Client: The target is coenzyme PQQ synthesis protein D: MFPTEYHMTRVYRQGENIVSRNVAGESLLVPIRGHVADMQKIFALDPVGEFIWNHLDGKLSLNDVLDELLETFPVDRDLAGKDLTEFIDELFQASLIEEVT

The starting nanobody is: EVQLLESGGGLVQPGGSLRLSCAASGRTEILEATAWFRQAPGKERELVSEITRDGSTNYADSVKGRFTISRDNSKNTLYLQMNSLKPEDTAVYYCNALEPLILFKILYWGQGTLVTVSS

Modelled complex:
């Protein structure tokens, strides 16, 4: 599915069963299944990814997150939008985030 | 998805040798690096050795000259040859693989294989 303006009006939040820990400047995301961390697949966010992750609060749309990203990092809007939507799709497919409806 | 399965652990006397194997399955062509980590009781998991896609290797100081990492791409298998084993090498050894993605990376882990070095 290609990104569209309709996609950018969606709102996402961090999954409830995801524990995060900062190690050496990277945020590590670990899914929890029941009472046990799933240590077989761990996600390590770079600084831009961490910034986006921290803005997935269930209130900001992806357009809002993109605006915050552009105010913080010196990046081109079209490239940042493409990277943001691709990142969100990957997080969603990995069950790390939820869409708020 | 990538799955990793370790084997070759066991009980060995000091000065002995073991070879660990890690069979990788799934889309292994997307991996940028593979590695061995270990975790001793009461300690944090530590890097033992890694080998990148281009064949470059790296070793923890504590194992240099004794351990050798290698890879057989035809079998999708990572190896750790461990020689001159010491009691302090006792740990659960984990296979690890890295998949780079946009703005993050995925770290895949096996379930581990126990190595006990004891007289």
């Amino acid at each position: 599915m290609f990104p569209t303006e309709y996609h950018m009006t969606r709102v996402y939040r961090q999954g409830e069963n995801i524990v995060s820990r900062n190690v050496a400047g990277e945020s590590l995301l670990v899914p929890i299944r029941g009472h046990v961390a799933d240590m077989q697949k761990i996600f390590a966010l770079d600084p831009v990814g961490e910034f986006i992750w921290n803005h997935l609060d269930g209130k900001l749309s992806l357009n809002d997150v993109l605006d915050e990203l552009l105010e913080t990092f010196p990046v081109d809007r079209d490239l940042a939008g493409k990277d943001l939507t691709e990142f969100i799709d990957e997080l969603f497919q990995a069950s790390l985030i939820e869409e708020v409806t | 998805e990538v799955q990793l399965l370790e084997s070759g652990g066991g009980l060995v006397q000091p000065g002995g040798s073991l070879r660990l194997s890690c069979a990788a399955s799934g889309r292994t062509e997307i991996l940028e690096a593979t590695a061995w980590f270990r975790q001793a009781p009461g300690k944090e998991r530590e890097l033992v050795s890694e080998i990148t896609r281009d064949g470059s290797t790296n070793y923890a100081d504590s194992v240099k000259g004794r351990f050798t990492i290698s890879r057989d791409n035809s079998k999708n298998t990572l190896y750790l040859q461990m020689n001159s084993l010491k009691p302090e090498d006792t740990a659960v050894y984990y296979c690890n693989a890295l998949e780079p993605l946009i703005l993050f990376k995925i770290l895949y882990w096996g379930q581990g294989t126990l190595v006990t070095v004891s007289s």

Consultant: All the structures and binding outcomes we discuss are computed, not measured.

Client: Numbering sequentially along each chain, what does tryptophan in place of the binder's Ile106 do?

Consultant: It is predicted to destabilize the complex greatly. Ile106, in the CDR3 loop, rests against Lys41 and Phe43 on a target strand. The variant has no reliable pose, so I can only infer that the indole is too bulky there. The starting design remains our template.

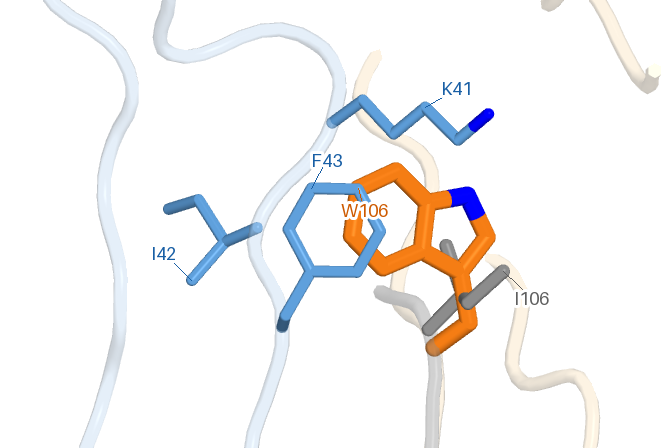
Tryptophan in place of Ile106, overlaid on the template's pose by target Lys41 and Phe43, with the old side chain gray, the new orange and the target blue. Here and below, any dashes link polar atoms that lie close in one sampled model; a bond that most other predictions lack is treated as absent in the text.

Client: And lysine in place of Tyr108?

Consultant: That variant is predicted to bind far more weakly. This CDR3 tyrosine lies against the target's Lys41. No dependable pose emerges with lysine, which plausibly sets one positive charge beside another.

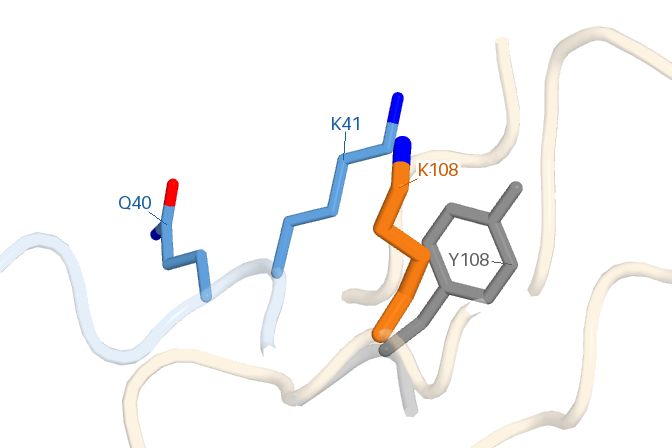
Lysine in place of Tyr108, overlaid near target Gln40 and Lys41.

Client: What about lysine in place of Ile102?

Consultant: It is far inferior by the score. Ile102, in CDR3, meets Asp83, Glu86 and Phe87 on a target helix. The acids might seem to invite lysine, but the variant cannot be placed reliably, suggesting that compact nonpolar packing matters more.

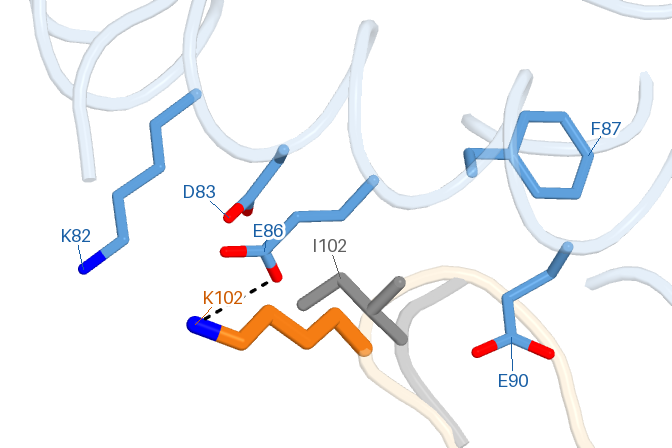
Lysine in place of Ile102, with target Asp83, Glu86 and Phe87.

Client: How does tyrosine in place of Lys105 fare, with proline in place of Tyr108?

Consultant: The pair is computed to be highly unfavorable. Lys105, in CDR3, forms a salt bridge with the target's Glu26 and a backbone hydrogen bond with its Ala44. Tyrosine lacks the charge, while proline removes the ring lying on target Lys41 and may distort the backbone. The pose is uncertain, and either could be responsible.

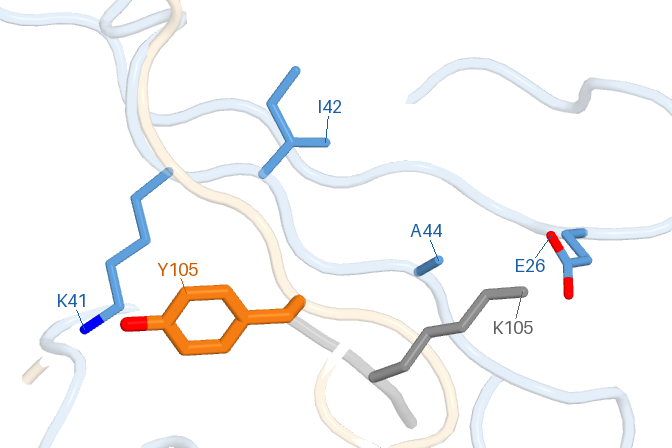
Tyrosine in place of Lys105, overlaid near target Glu26 and Ala44.

Client: And asparagine in place of Leu101, with arginine in place of Lys105?

Consultant: Together they are predicted to destabilize the complex severely. Leu101, in CDR3, leans on the target's Glu90. Arginine could in principle keep the bridge to target Glu26, but without a trustworthy pose I cannot say what is lost or which mutation costs more.

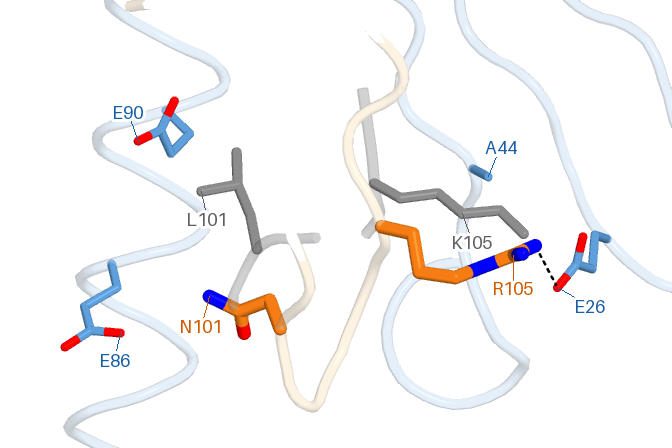
Asparagine in place of Leu101 and arginine in place of Lys105, with target Glu26 and Glu90.

Client: What of tyrosine in place of Ile102, plus valine in place of Leu103?

Consultant: This trial is inferior by the score. Leu103, in CDR3, hydrogen-bonds backbone to backbone with the target's Asp46 and touches its Asp46, Val48 and Phe87. Reshaping both neighbors may spoil the fit around that phenylalanine, though the new contacts are unresolved.

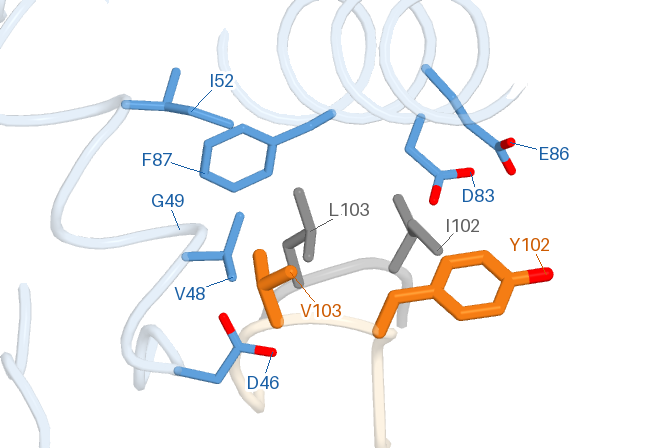
Tyrosine in place of Ile102 and valine in place of Leu103, overlaid near target Asp46 and Phe87.

Client: Glutamate in place of Leu103?

Consultant: The nanobody is predicted to bind much more weakly. It finds no convincing pose, perhaps because an acid replaces a nonpolar group beside the target's Asp46.

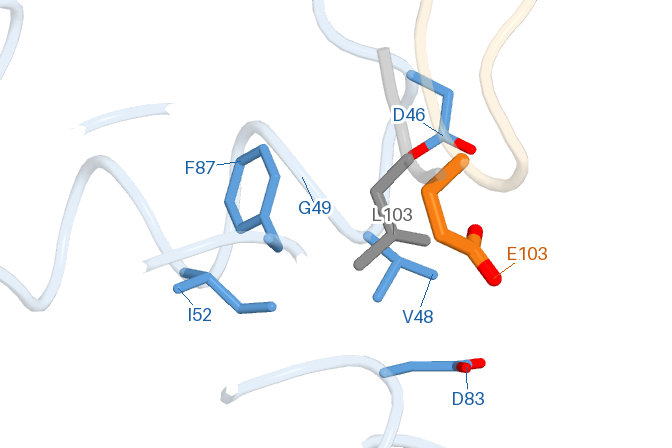
Glutamate in place of Leu103, overlaid near target Asp46, Val48 and Phe87.

Client: And lysine in place of Leu103?

Consultant: That is computed to be strongly unfavorable too, again with no settled pose. Since both charges fare badly, the surface around the target's Val48 and Phe87 probably disfavors burying either.

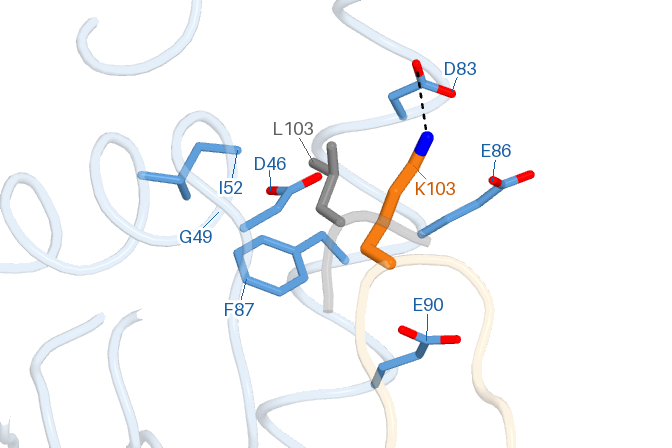
Lysine in place of Leu103, with target Asp46, Asp83 and Phe87.

Client: What happens with aspartate in place of Tyr108?

Consultant: By the score, it is far inferior. An acid might pair with the target's Lys41, but no reliable pose supports that. Taken with the lysine result at 108, this suggests that the ring's broad surface matters more than charge.

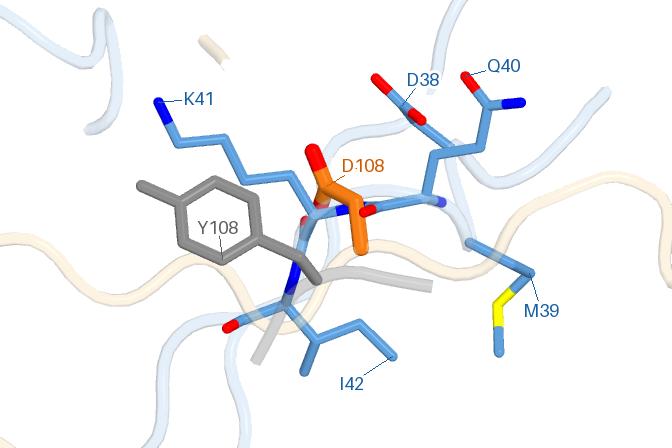
Aspartate in place of Tyr108, overlaid near target Gln40 and Lys41.

Client: How about glycine in place of Leu107, with methionine in place of Tyr108?

Consultant: They are predicted to destabilize the complex greatly. Leu107, in CDR3, touches the target's Ile42 and shares a backbone hydrogen bond with it. Glycine may loosen that pairing, and methionine gives up the ring against target Lys41. The pose is unresolved, and the effects cannot be separated.

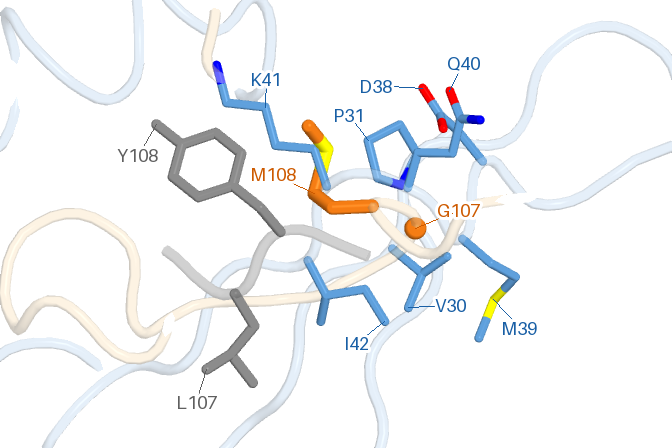
Glycine in place of Leu107 and methionine in place of Tyr108, overlaid near target Lys41 and Ile42.

Client: And glycine in place of Leu103, with methionine in place of Phe104?

Consultant: This variant is predicted to bind more tightly, and it becomes the template. Gly103 gives up leucine's packing but keeps the backbone bond to target Asp46. Met104, also in CDR3, retains phenylalanine's contacts with the target's Phe43, Leu45, Phe87 and Glu90 and adds Leu91, although the binder's Leu107 loses its packing against target Ile42. Flexible methionine may fit better between strand and helix, but neither mutation can be credited alone.

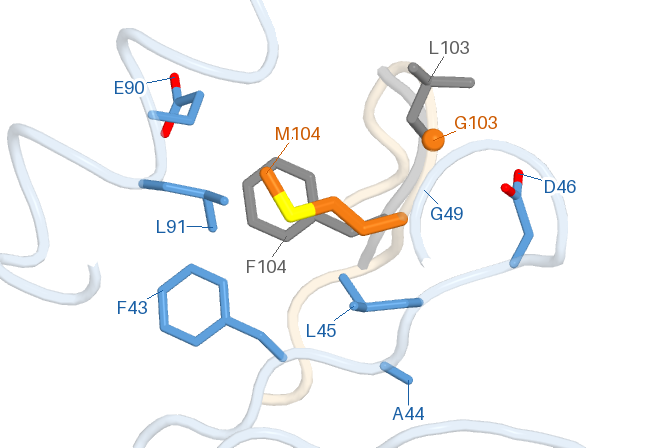
Glycine in place of Leu103 and methionine in place of Phe104, with target Phe43, Leu45, Asp46 and Leu91.

Client: What does isoleucine in place of Met104 do?

Consultant: It is computed to be very unfavorable. Isoleucine still meets the target's Phe43, Leu45 and Phe87 but loses Glu90 and Leu91, presumably because its shorter, branched chain cannot reach them.

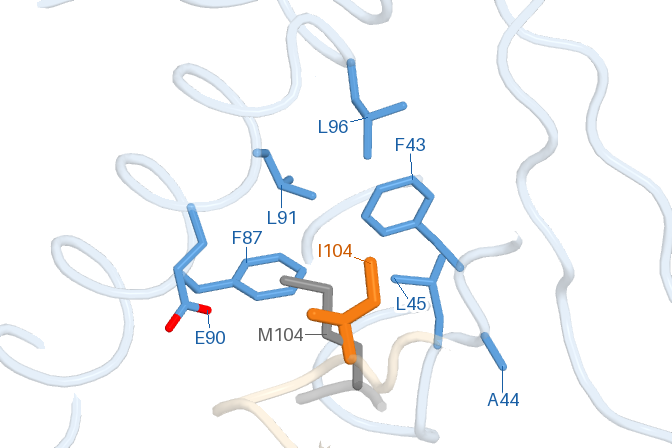
Isoleucine in place of Met104, with target Phe43, Phe87 and Leu91.

Client: And leucine in place of Met104?

Consultant: Leucine is inferior by the score, though less so than isoleucine. It keeps and loses the same contacts, which again points to reach. Branching farther from the backbone may soften the penalty, but the contacts do not explain the difference.

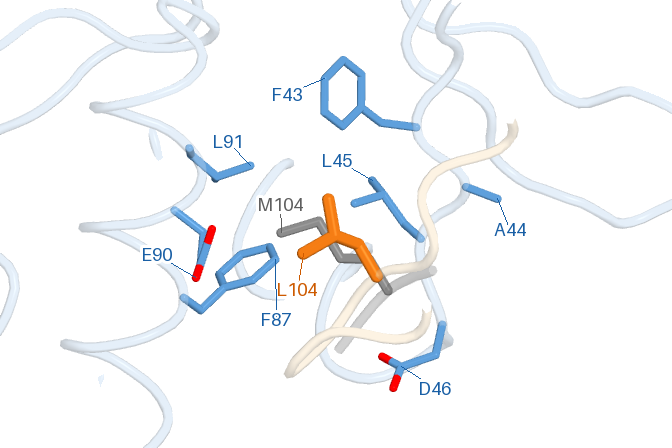
Leucine in place of Met104, with target Leu45, Glu90 and Leu91.

Client: What about leucine in place of Ile106, plus glycine in place of Leu107?

Consultant: That design is predicted to bind far more weakly. Leu106 still touches the target's Lys41 and Phe43, and Gly107 keeps the backbone bond to its Ile42. However, the binder's Lys105 loses its salt bridge to target Glu26 and its packing on Ala44, so the pair seems to disturb a neighbor.

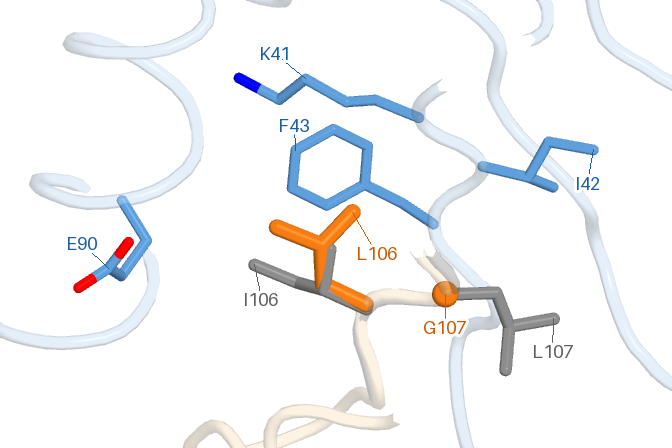
Leucine in place of Ile106 and glycine in place of Leu107, with target Lys41, Ile42 and Phe43.

Client: Phenylalanine in place of Leu101, with tyrosine in place of Ile106?

Consultant: The combination is predicted to destabilize the complex sharply. Rings replace the aliphatic chains that meet the target's Glu90, Lys41 and Phe43, and no clear pose results. Crowding at 106 would fit the tryptophan trial, although Phe101 may contribute.

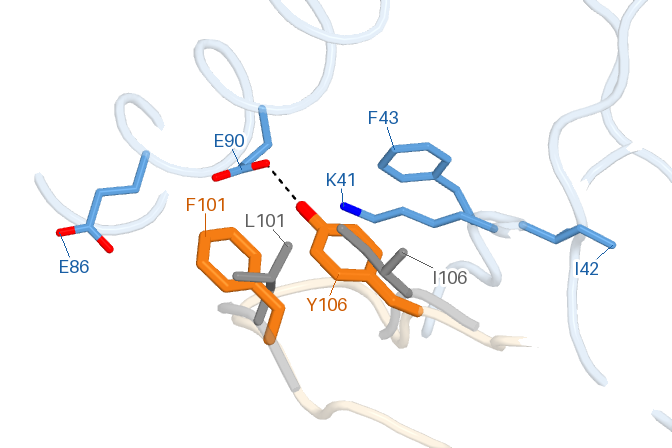
Phenylalanine in place of Leu101 and tyrosine in place of Ile106, with target Lys41, Phe43 and Glu90.

Client: And isoleucine in place of Met104, with histidine in place of Tyr108?

Consultant: This is far inferior by the score, and its pose is uncertain. Isoleucine is already costly alone, so we learn little about whether histidine can stand in for tyrosine against the target's Lys41.

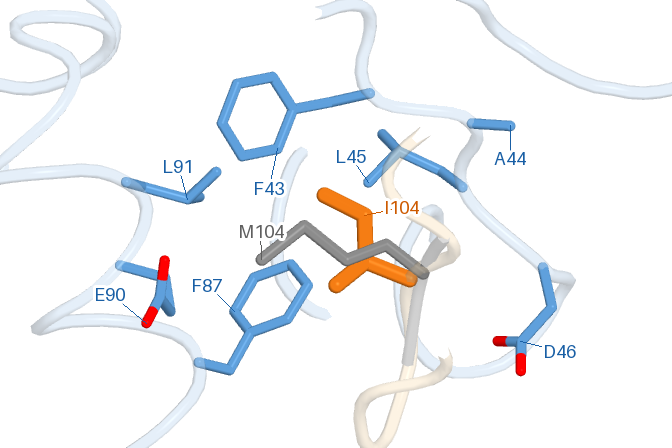
Isoleucine in place of Met104, with target Phe43, Leu45 and Phe87.

Client: How does valine in place of Ile106 fare?

Consultant: It is predicted to stabilize the complex, and it joins Gly103 and Met104 in the template. Valine touches the target's Lys41 and Phe43 just as isoleucine does, so the contacts do not explain the gain. One carbon fewer may ease a tight fit, consistent with the other trials at 106.

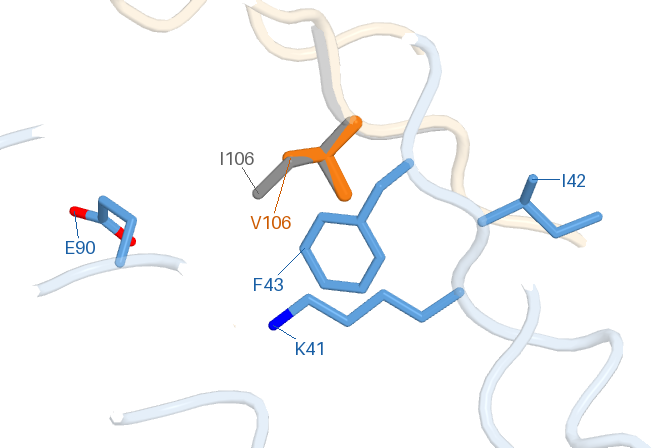
Valine in place of Ile106, with target Lys41 and Phe43.

Client: What about arginine in place of Leu101?

Consultant: The mutation is computed to be unfavorable. Arginine keeps leucine's contact with the target's Glu90 and adds a salt bridge to it, but also approaches the target's Lys41. That repulsion may outweigh the new attraction.

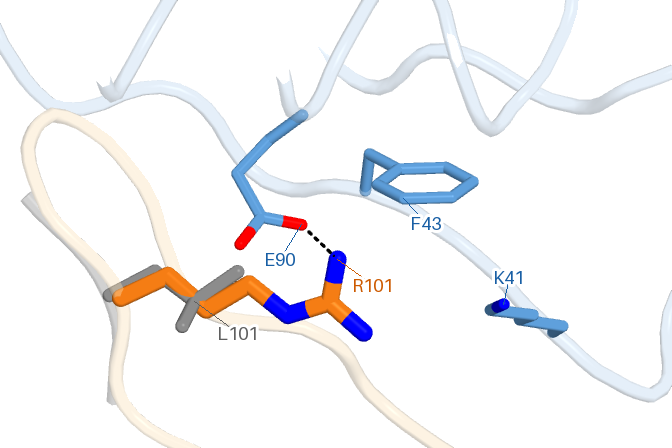
Arginine in place of Leu101, with target Lys41 and Glu90.

Client: And asparagine in place of Glu32?

Consultant: The variant is predicted to bind more weakly. Neither residue at this CDR1 position touches the target consistently, so the contacts offer no explanation.

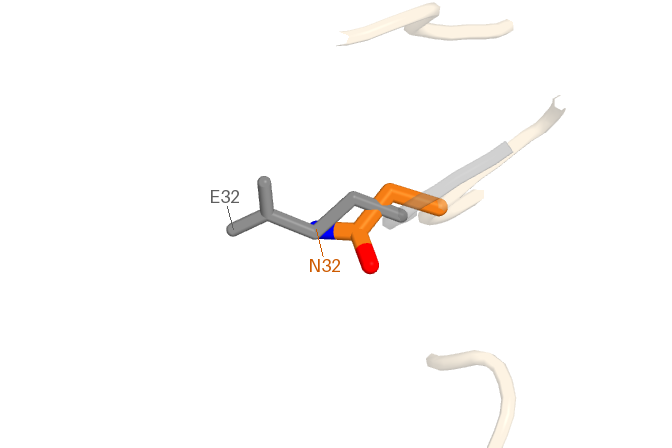
Asparagine in place of Glu32, with no target residue near enough to draw.

Client: Which design comes out best overall?

Consultant: The one carrying Gly103, Met104 and Val106. It is predicted to bind far more tightly than the start, with moderate confidence in its modelled interface.

Its sequence is: EVQLLESGGGLVQPGGSLRLSCAASGRTEILEATAWFRQAPGKERELVSEITRDGSTNYADSVKGRFTISRDNSKNTLYLQMNSLKPEDTAVYYCNALEPLIGMKVLYWGQGTLVTVSS

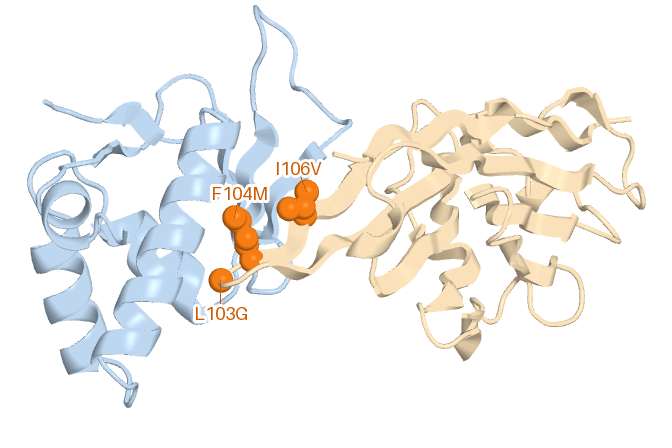
The whole final complex, with the target pale blue, the binder pale orange and the side chains that differ from the start as orange spheres.

Client: So what does this target want from a binder?

Consultant: The predictions favor an extended CDR3 running along the target's strand, with backbone hydrogen bonds from the binder's Gly103, Lys105, Leu107 and framework Trp109 to the target's Asp46, Ala44, Ile42 and Gln40, respectively. Among side chains, they favor long, unbranched methionine at 104 reaching target Leu91, together with glycine at 103, and small valine at 106. They also favor keeping aliphatic residues at 101 and 102 against the helix, tyrosine at 108, and the salt bridges from the binder's Lys105 and Glu1 to the target's Glu26 and Lys41.

They argue against large rings at 106, branched aliphatic chains at 104, and charges at 103 or 108. Positive charges at 101 and 102 fare poorly despite the nearby target acids. Glycine at 107 is also suspect, though it appears only alongside other mutations.